# Redesigning a minibinder against major sperm protein

The target is major sperm protein from Filarioidea.

Target sequence: MSESGTIEAFGMEEFPKMPKNYIGFHVLPTVITLKLDDSSTITLRNSSNYLVLYKIKCTSNNRISIMDCAGILRPKHETVILVYRHHCEIDATDRFLIIYTLVGMQWNAKDANALLCWQRAKAQQIPTKSIIRIAKLKRPKVS

Starting binder: SSEEEARLRRELERILRKFKRRRERGGGFDPRERIRALERLLRSVERYLRRNPNAQRPRRQAEFIRHIIRRLRREL

Computed backbone of the complex, before any changes:
């Protein structure tokens, strides 16, 4: 009788519960290569039917700048995050921390406000998941 | 508008890709050229922000560009 209504209901909640075996959010590449005074990209891919609220942090805002560090990634979409490695002689291994959770279809708008969405998620103590990516610094080759 | 914000974002991506391609082709590092390109874009983003003071994505874009320019100026 009816579980069918409940299949569609996951989009009705503002913050649906993440399935135990959720594998629909991907961060590429697995190692982020950075060069001094140069940009690189991180690709976020949503292969699922869920909306994904995300944010990206790094170990040093002095060494790395991240463009559009928070967003909502629509089902079956990907986005490309620009990062820039500033000139800094300190040879440190940096990390990116990508934090995410699922959000309901009310957030499925082209201009949805991810920062407001994160504020609401925090107020409701919504559980999150995270992915860590190592940033490897490559020095320019002398030619 | 949303279309103008997307255009500003695409222009940033174009500029950064151009810098990367020049490096890959063996071109030297030229901080002055990079600063000039980024300053032109920054002026456009700042003009948009004066008309749209609560626009969050262009504000973050301006901060991102300013930080790059600040660091490039240290290389002069």
């Amino acid at each position: 009788m009816s579980e069918s209504g409940t299949i569609e209901a996951f989009g009705m909640e503002e913050f649906p519960k993440m399935p135990k075996n959720y594998i629909g959010f991907h961060v590429l590449p697995t190692v982020i290569t950075l060069k001094l005074d140069d940009s690189s990209t991180i690709t976020l891919r949503n292969s699922s039917n869920y909306l994904v609220l995300y944010k990206i942090k790094c170990t040093s805002n002095n060494r790395i700048s991240i463009m559009d560090c928070a967003g909502i990634l629509r089902p079956k979409h990907e986005t490309v995050i620009l990062v820039y490695r500033h000139h800094c002689e300190i040879d440190a291994t940096d990390r990116f921390l990508i934090i995410y959770t699922l959000v309901g279809m009310q957030w499925n708008a082209k201009d949805a406000n991810a920062l407001l969405c994160w504020q609401r998620a925090k107020a409701q103590q919504i559980p999150t998941k995270s992915i860590i990516r190592i940033a490897k610094l490559k020095r320019p080759k002398v030619s | 508008s949303s279309e103008e914000e997307a255009r500003l974002r695409r222009e940033l991506e174009r500029i950064l890709r151009k810098f990367k391609r020049r490096r890959e082709r063996g071109g030297g590092f030229d901080p002055r050229e990079r600063i000039r390109a980024l300053e032109r874009l920054l002026r456009s983003v700042e003009r948009y922000l004066r008309r749209n003071p609560n626009a969050q994505r262009p504000r973050r874009q301006a901060e991102f560009i300013r930080h790059i320019i600040r660091r490039l100026r240290r290389e002069l």

All structures and binding changes here are computed predictions, not lab measurements.

## G28A/E63R

Introducing G28A/E63R into the binder sharply decreases its predicted affinity. Neither position, 28 in a loop or 63 in helix 3, holds a lasting target contact before or after. Yet the binder shifts: its Arg9 and Lys20 lose hydrogen bonds to the target backbone, and its Phe29 leaves target Asp37. The starting design remains the template, the best design so far and the base for the next candidate.

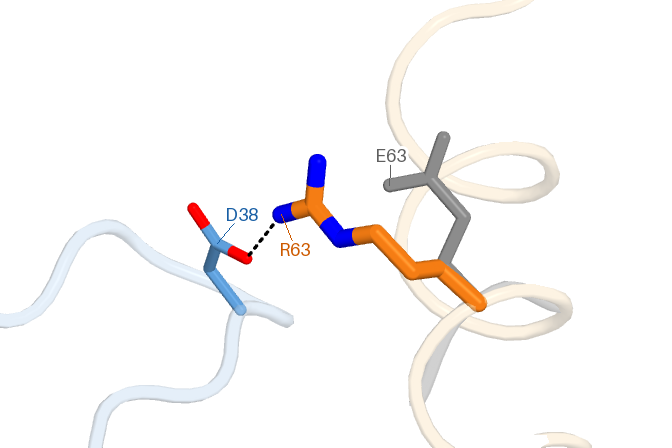
E63R near target Asp38, with the old binder overlaid on the new pose, the old side chain gray, the new one orange and the target blue. The close-ups each come from a single predicted structure, whose polar contacts are dashed; the text follows the consensus of the predictions, so the two can differ.

## R9E/R60E

With R9E/R60E in place, the binder is predicted to underperform the template badly. In helix 1, binder Arg9 lies against target Met67, forms a salt bridge with Asp68 and hydrogen-bonds to the Val80 backbone. Glu9 loses all of this. Both new glutamates sit near the negative Asp68, so repulsion probably outweighs the hydrogen bonds that binder Glu60 gains to the target backbone.

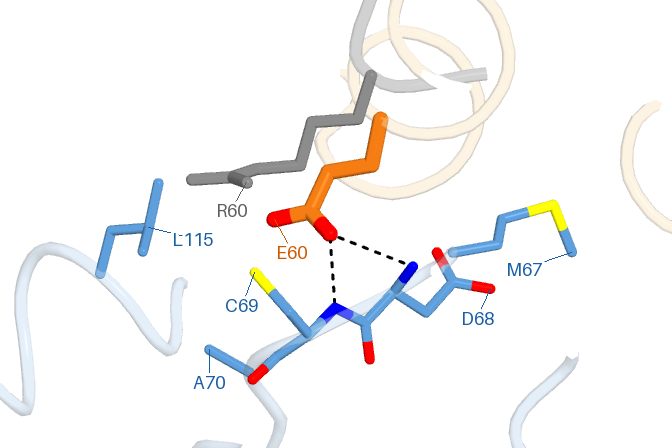
R60E beside target Met67, Asp68 and Cys69.

## Q56E/H67E/E75Q

When it comes to Q56E/H67E/E75Q, all in helix 3, predicted binding gets better. Binder Gln75 still rests on target His87 and adds a hydrogen bond to Asp37, plausibly because an amide suits that acidic neighbor. Binder Glu67 gives up histidine's hydrogen bonds to target Ser65 and His86, while position 56 only grazes target Leu115 either way. No single replacement can take the credit, and all three enter the template.

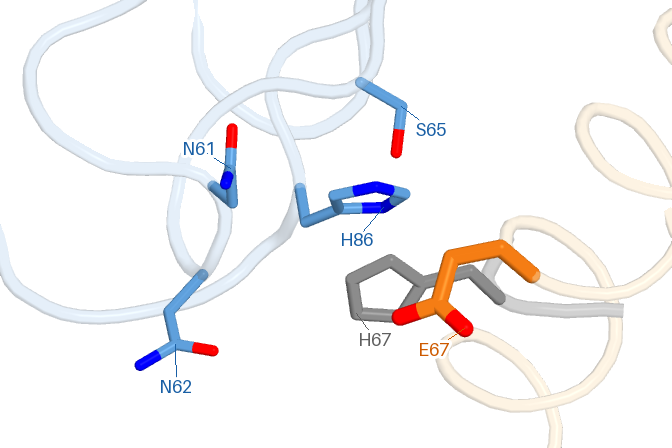
H67E near target Asn62, Ser65 and His86.

## R9V/K20T/R71Q

Against the target, the R9V/K20T/R71Q candidate is predicted to perform worse than the template. The binder docks differently, without the salt bridges from its Arg9 and Lys20 to target Asp68 and Asp38. Its position 71 moves from target Asn62 and His86 to Val80 and Leu82. Shedding three positive charges likely weakens the match to this aspartate-rich site.

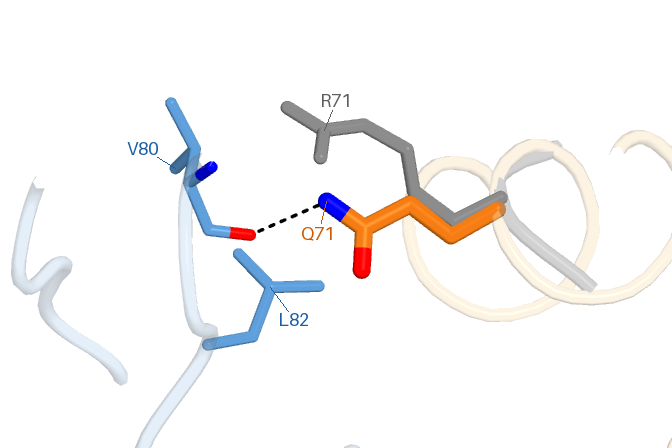
R71Q near target Val80 and Leu82, with the old binder overlaid on the new pose.

## E63R

The E63R candidate is expected to bind about as well as the template, and is not kept. Binder Glu63 has no stable partner, and Arg63 only brushes target Asp38, although the binding arrangement changes. This hints that G28A drives the earlier loss, but the two candidates come from different templates.

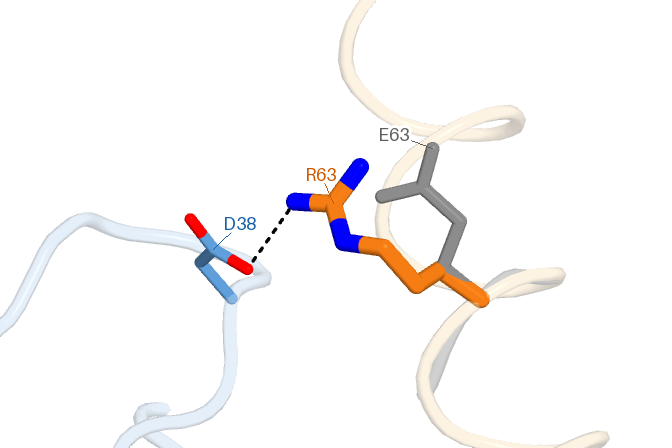
E63R and target Asp38, with the old binder superimposed on the new pose.

## R34W/R71M

Introducing R34W/R71M leaves predicted affinity about unchanged, so the template stays. The binder's arginines give up hydrogen bonds to the backbone of target Asp37 and Asn62. In their place, Trp34 in helix 2 skims target Tyr84, and Met71 keeps the contact with target His86. Those two bonds may be dispensable while the packing survives.

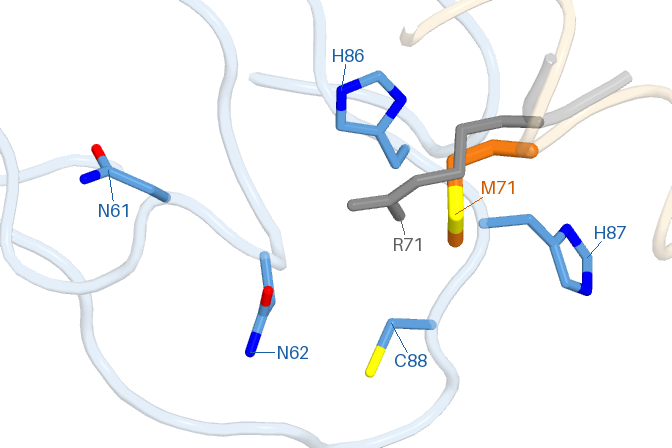
R71M near target Asn62, His86 and His87.

## R23Y/F29Y/F64V

With R23Y/F29Y/F64V in place, the modelled binder underperforms the template and sits differently. Both new tyrosines end up away from target Asp37, which binder Arg23 and Phe29 had contacted. In helix 3, binder Phe64 covers target Ser65, Ile66, Met67, Leu82 and Tyr84, whereas Val64 meets only Ser39 and Leu82. Valine may be too small for that largely hydrophobic patch.

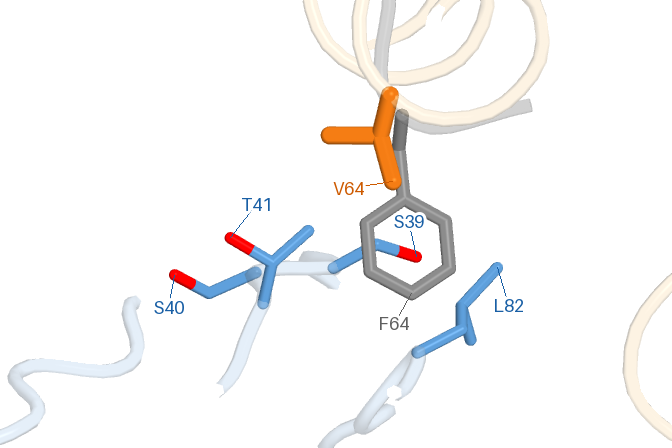
F64V near target Ser39 and Leu82, with the old binder overlaid on the new pose.

## R9E/L16Y/R60I

For R9E/L16Y/R60I, computed binding gets much worse. Binder Glu9 keeps target Met67 but loses the Asp68 salt bridge, and binder Ile60 puts a nonpolar group against that aspartate. In helix 1, Tyr16 retains target Ser39 but drops leucine's contacts with Leu82 and Tyr84. Poorer charge pairing and poorer packing could both contribute.

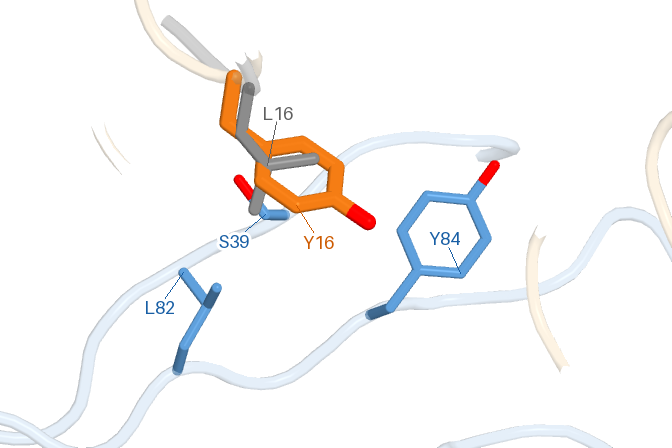
L16Y beside target Ser39, Leu82 and Tyr84.

## R9L/I68K

Against the target, R9L/I68K is predicted to perform far worse than the template. The binder cannot be placed reliably, so only the old contacts offer clues. Leucine cannot reproduce binder Arg9's salt bridge, and lysine brings a charge to where binder Ile68 rests on target Tyr84.

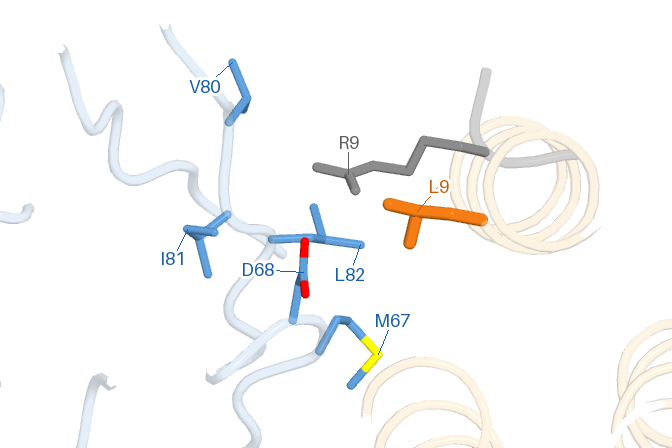
R9L with target Met67, Asp68 and Val80.

## R7A/R59Q

The R7A/R59Q candidate is predicted to bind better, and becomes the template. Neither binder position, 7 in helix 1 or 59 in helix 3, touches the target consistently before or after. The contacts do not explain this gain.

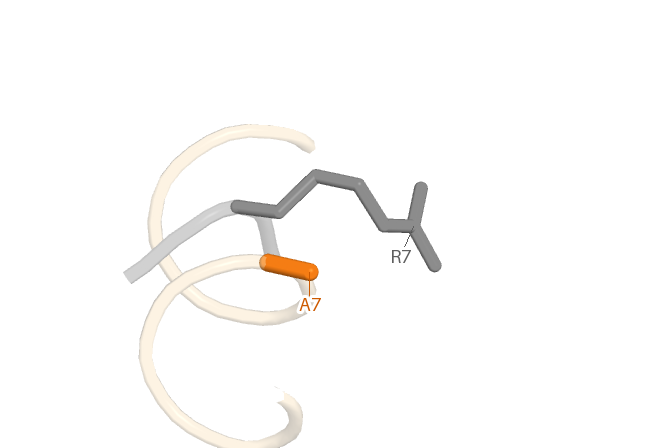
R7A, with no target residue close enough to draw.

## R23N

Introducing R23N greatly decreases predicted affinity. From helix 1, binder Arg23 hydrogen-bonds to the backbone of target Leu36 and Asp37. With Asn23 the binder settles differently, and the new side chain merely grazes target Met67. This lone replacement suggests that arginine's reach and charge help hold the binder in position.

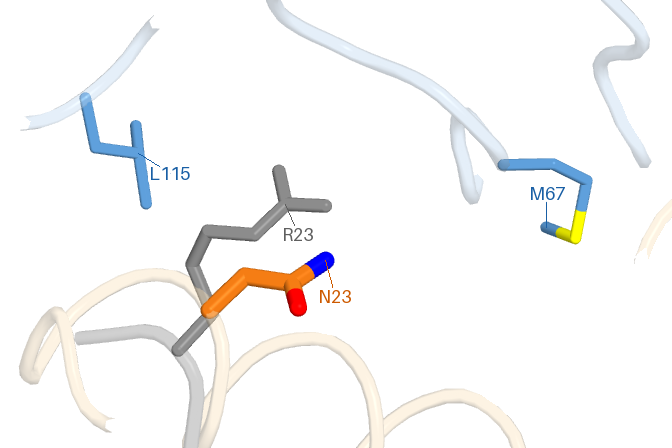
R23N near target Met67 and Leu115, with the old binder overlaid on the new pose.

## L12W/R71Y

With L12W/R71Y in place, the binder is predicted to fall far below the template, and no trustworthy complex emerges. In the template, binder Leu12 fits against target Met67 and Leu82, where tryptophan may be too bulky. Tyrosine may also fail to replace binder Arg71's hydrogen bonds to the backbone of target Asn62 and His87.

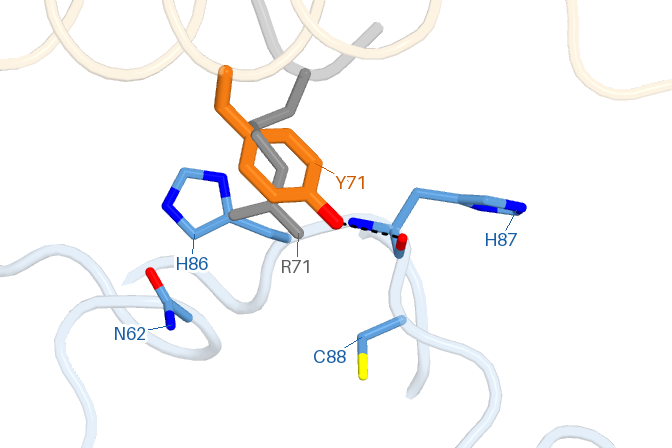
R71Y with target Asn62, His86 and His87.

## R60N

When it comes to R60N, predicted binding improves, and the replacement joins the template. In helix 3, binder Arg60 leans on target Asp68 without forming a salt bridge, while Asn60 makes a hydrogen bond to it. A short, well-placed donor seems to serve better here than an opposite charge alone.

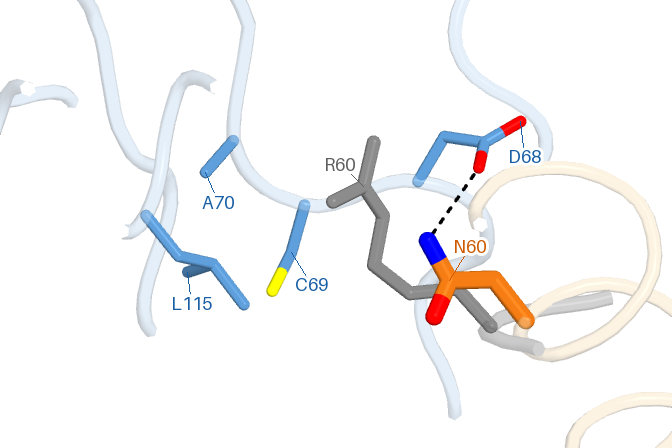
R60N beside target Asp68, Cys69 and Ala70.

## N60R/R71S

Against the target, N60R/R71S is expected to perform far worse than the template. The binder shifts, and its position 60 trades the bond to target Asp68 for a salt bridge with Asp38. Binder Ser71 keeps none of arginine's contacts with target Asn62, His86 and His87. Undoing R60N probably costs something, and serine may lack the reach that methionine preserves.

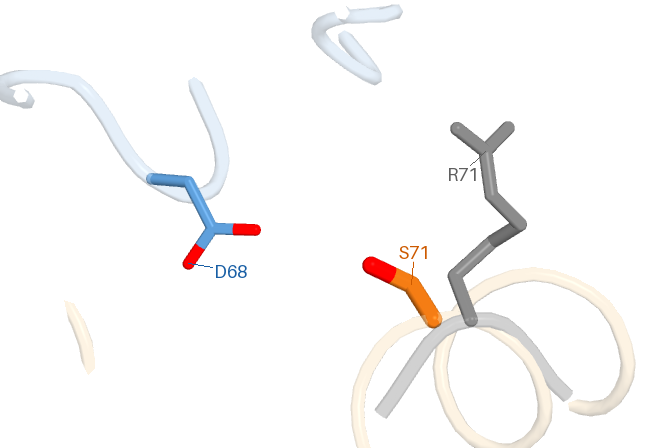
R71S and target Asp68, with the old binder overlaid on the new pose.

## R9L/L16F/F64L

The R9L/L16F/F64L candidate is predicted to bind much worse. Binder Leu9 and Leu64 each retain only target Met67, and binder Phe16 loses target Leu82. Even the binder's unchanged Leu12 comes away from both residues. All three newcomers are hydrophobic, which suggests that this surface also demands particular shapes and polar partners.

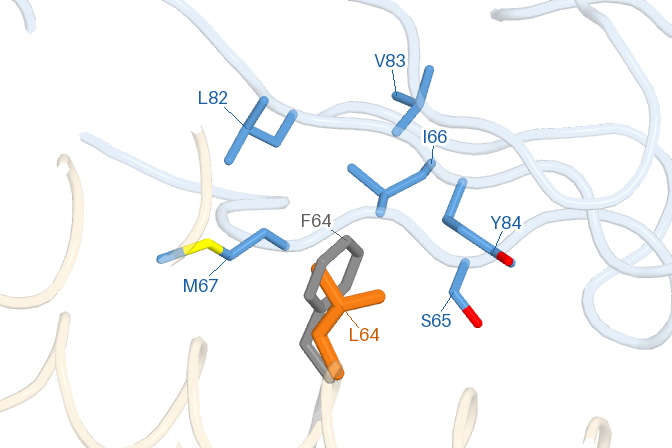
F64L with target Met67, Leu82 and Tyr84.

## F29R/E56V/F64G

Introducing F29R/E56V/F64G steeply lowers predicted affinity and leaves the binder's placement uncertain. In the template, binder Phe29 lies against target Asp37, and binder Glu56 only skims target Asn113 and Leu115. Removing the binder's broadly packed Phe64 ring is a likely cause, especially as glycine tends to destabilize helices, but this candidate cannot separate the effects.

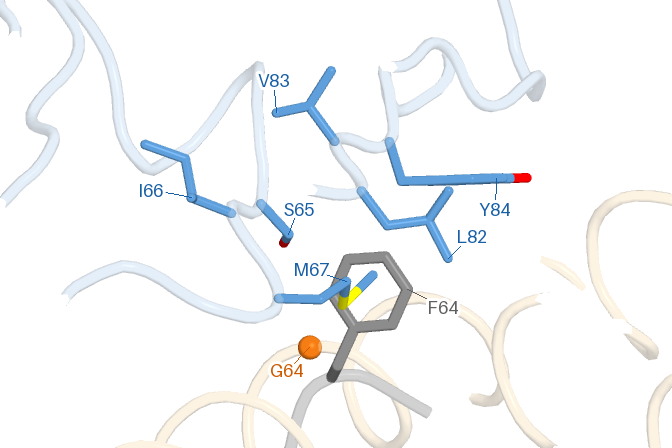
F64G with target Ser65, Met67 and Tyr84.

## F64S

With F64S alone, the binder is predicted to underperform the template by a wide margin, again without a dependable bound structure. Small, polar serine presumably cannot cover target Met67, Leu82 and Tyr84 as phenylalanine does. That fits the losses in candidates carrying valine, leucine or glycine here.

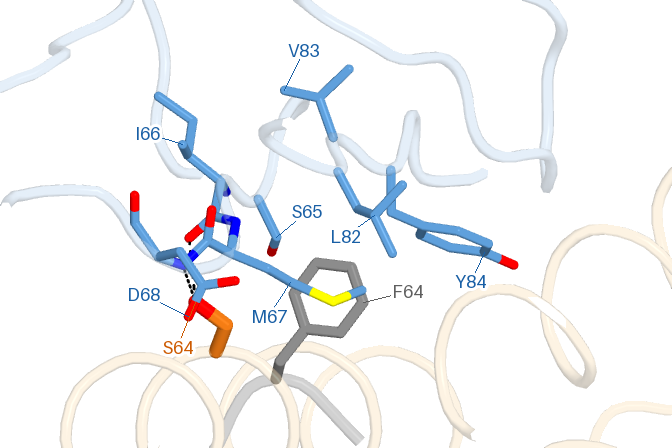
F64S with target Met67, Leu82 and Tyr84.

## The final design

The best design combines Q56E/H67E/E75Q, R7A/R59Q and R60N. It is predicted to bind far better than the starting binder, with a confidently modelled interface.

Final binder: SSEEEAALRRELERILRKFKRRRERGGGFDPRERIRALERLLRSVERYLRRNPNAERPQNQAEFIREIIRRLRRQL

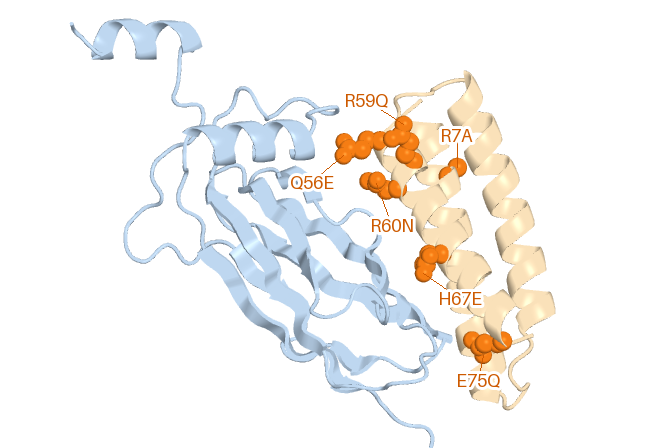
The final complex, with the target pale blue, the binder pale orange and side chains that differ from the start as orange spheres.

## What this target wants

The predictions favor a hydrophobic center over target Met67, Leu82 and Tyr84. The binder supplies it with aromatic Phe64, supported by aliphatic Leu12, Leu16 and Ile68.

Around that center, they favor positive charges and hydrogen-bond donors. Binder Arg9 and Asn60 meet target Asp68, while binder Lys20, Arg23 and Gln75 engage the target stretch from Leu36 to Ser39. At binder position 71, a long, flexible arginine or methionine appears to suit target His86. The evidence is firmest for binder Arg23, Asn60 and Phe64, each tested by a single replacement.

The predictions argue against shrinking binder Phe64 or Arg23. With less certainty, since these replacements come in groups, they also discourage acids near target Asp68 and extra bulk or charge in the hydrophobic center.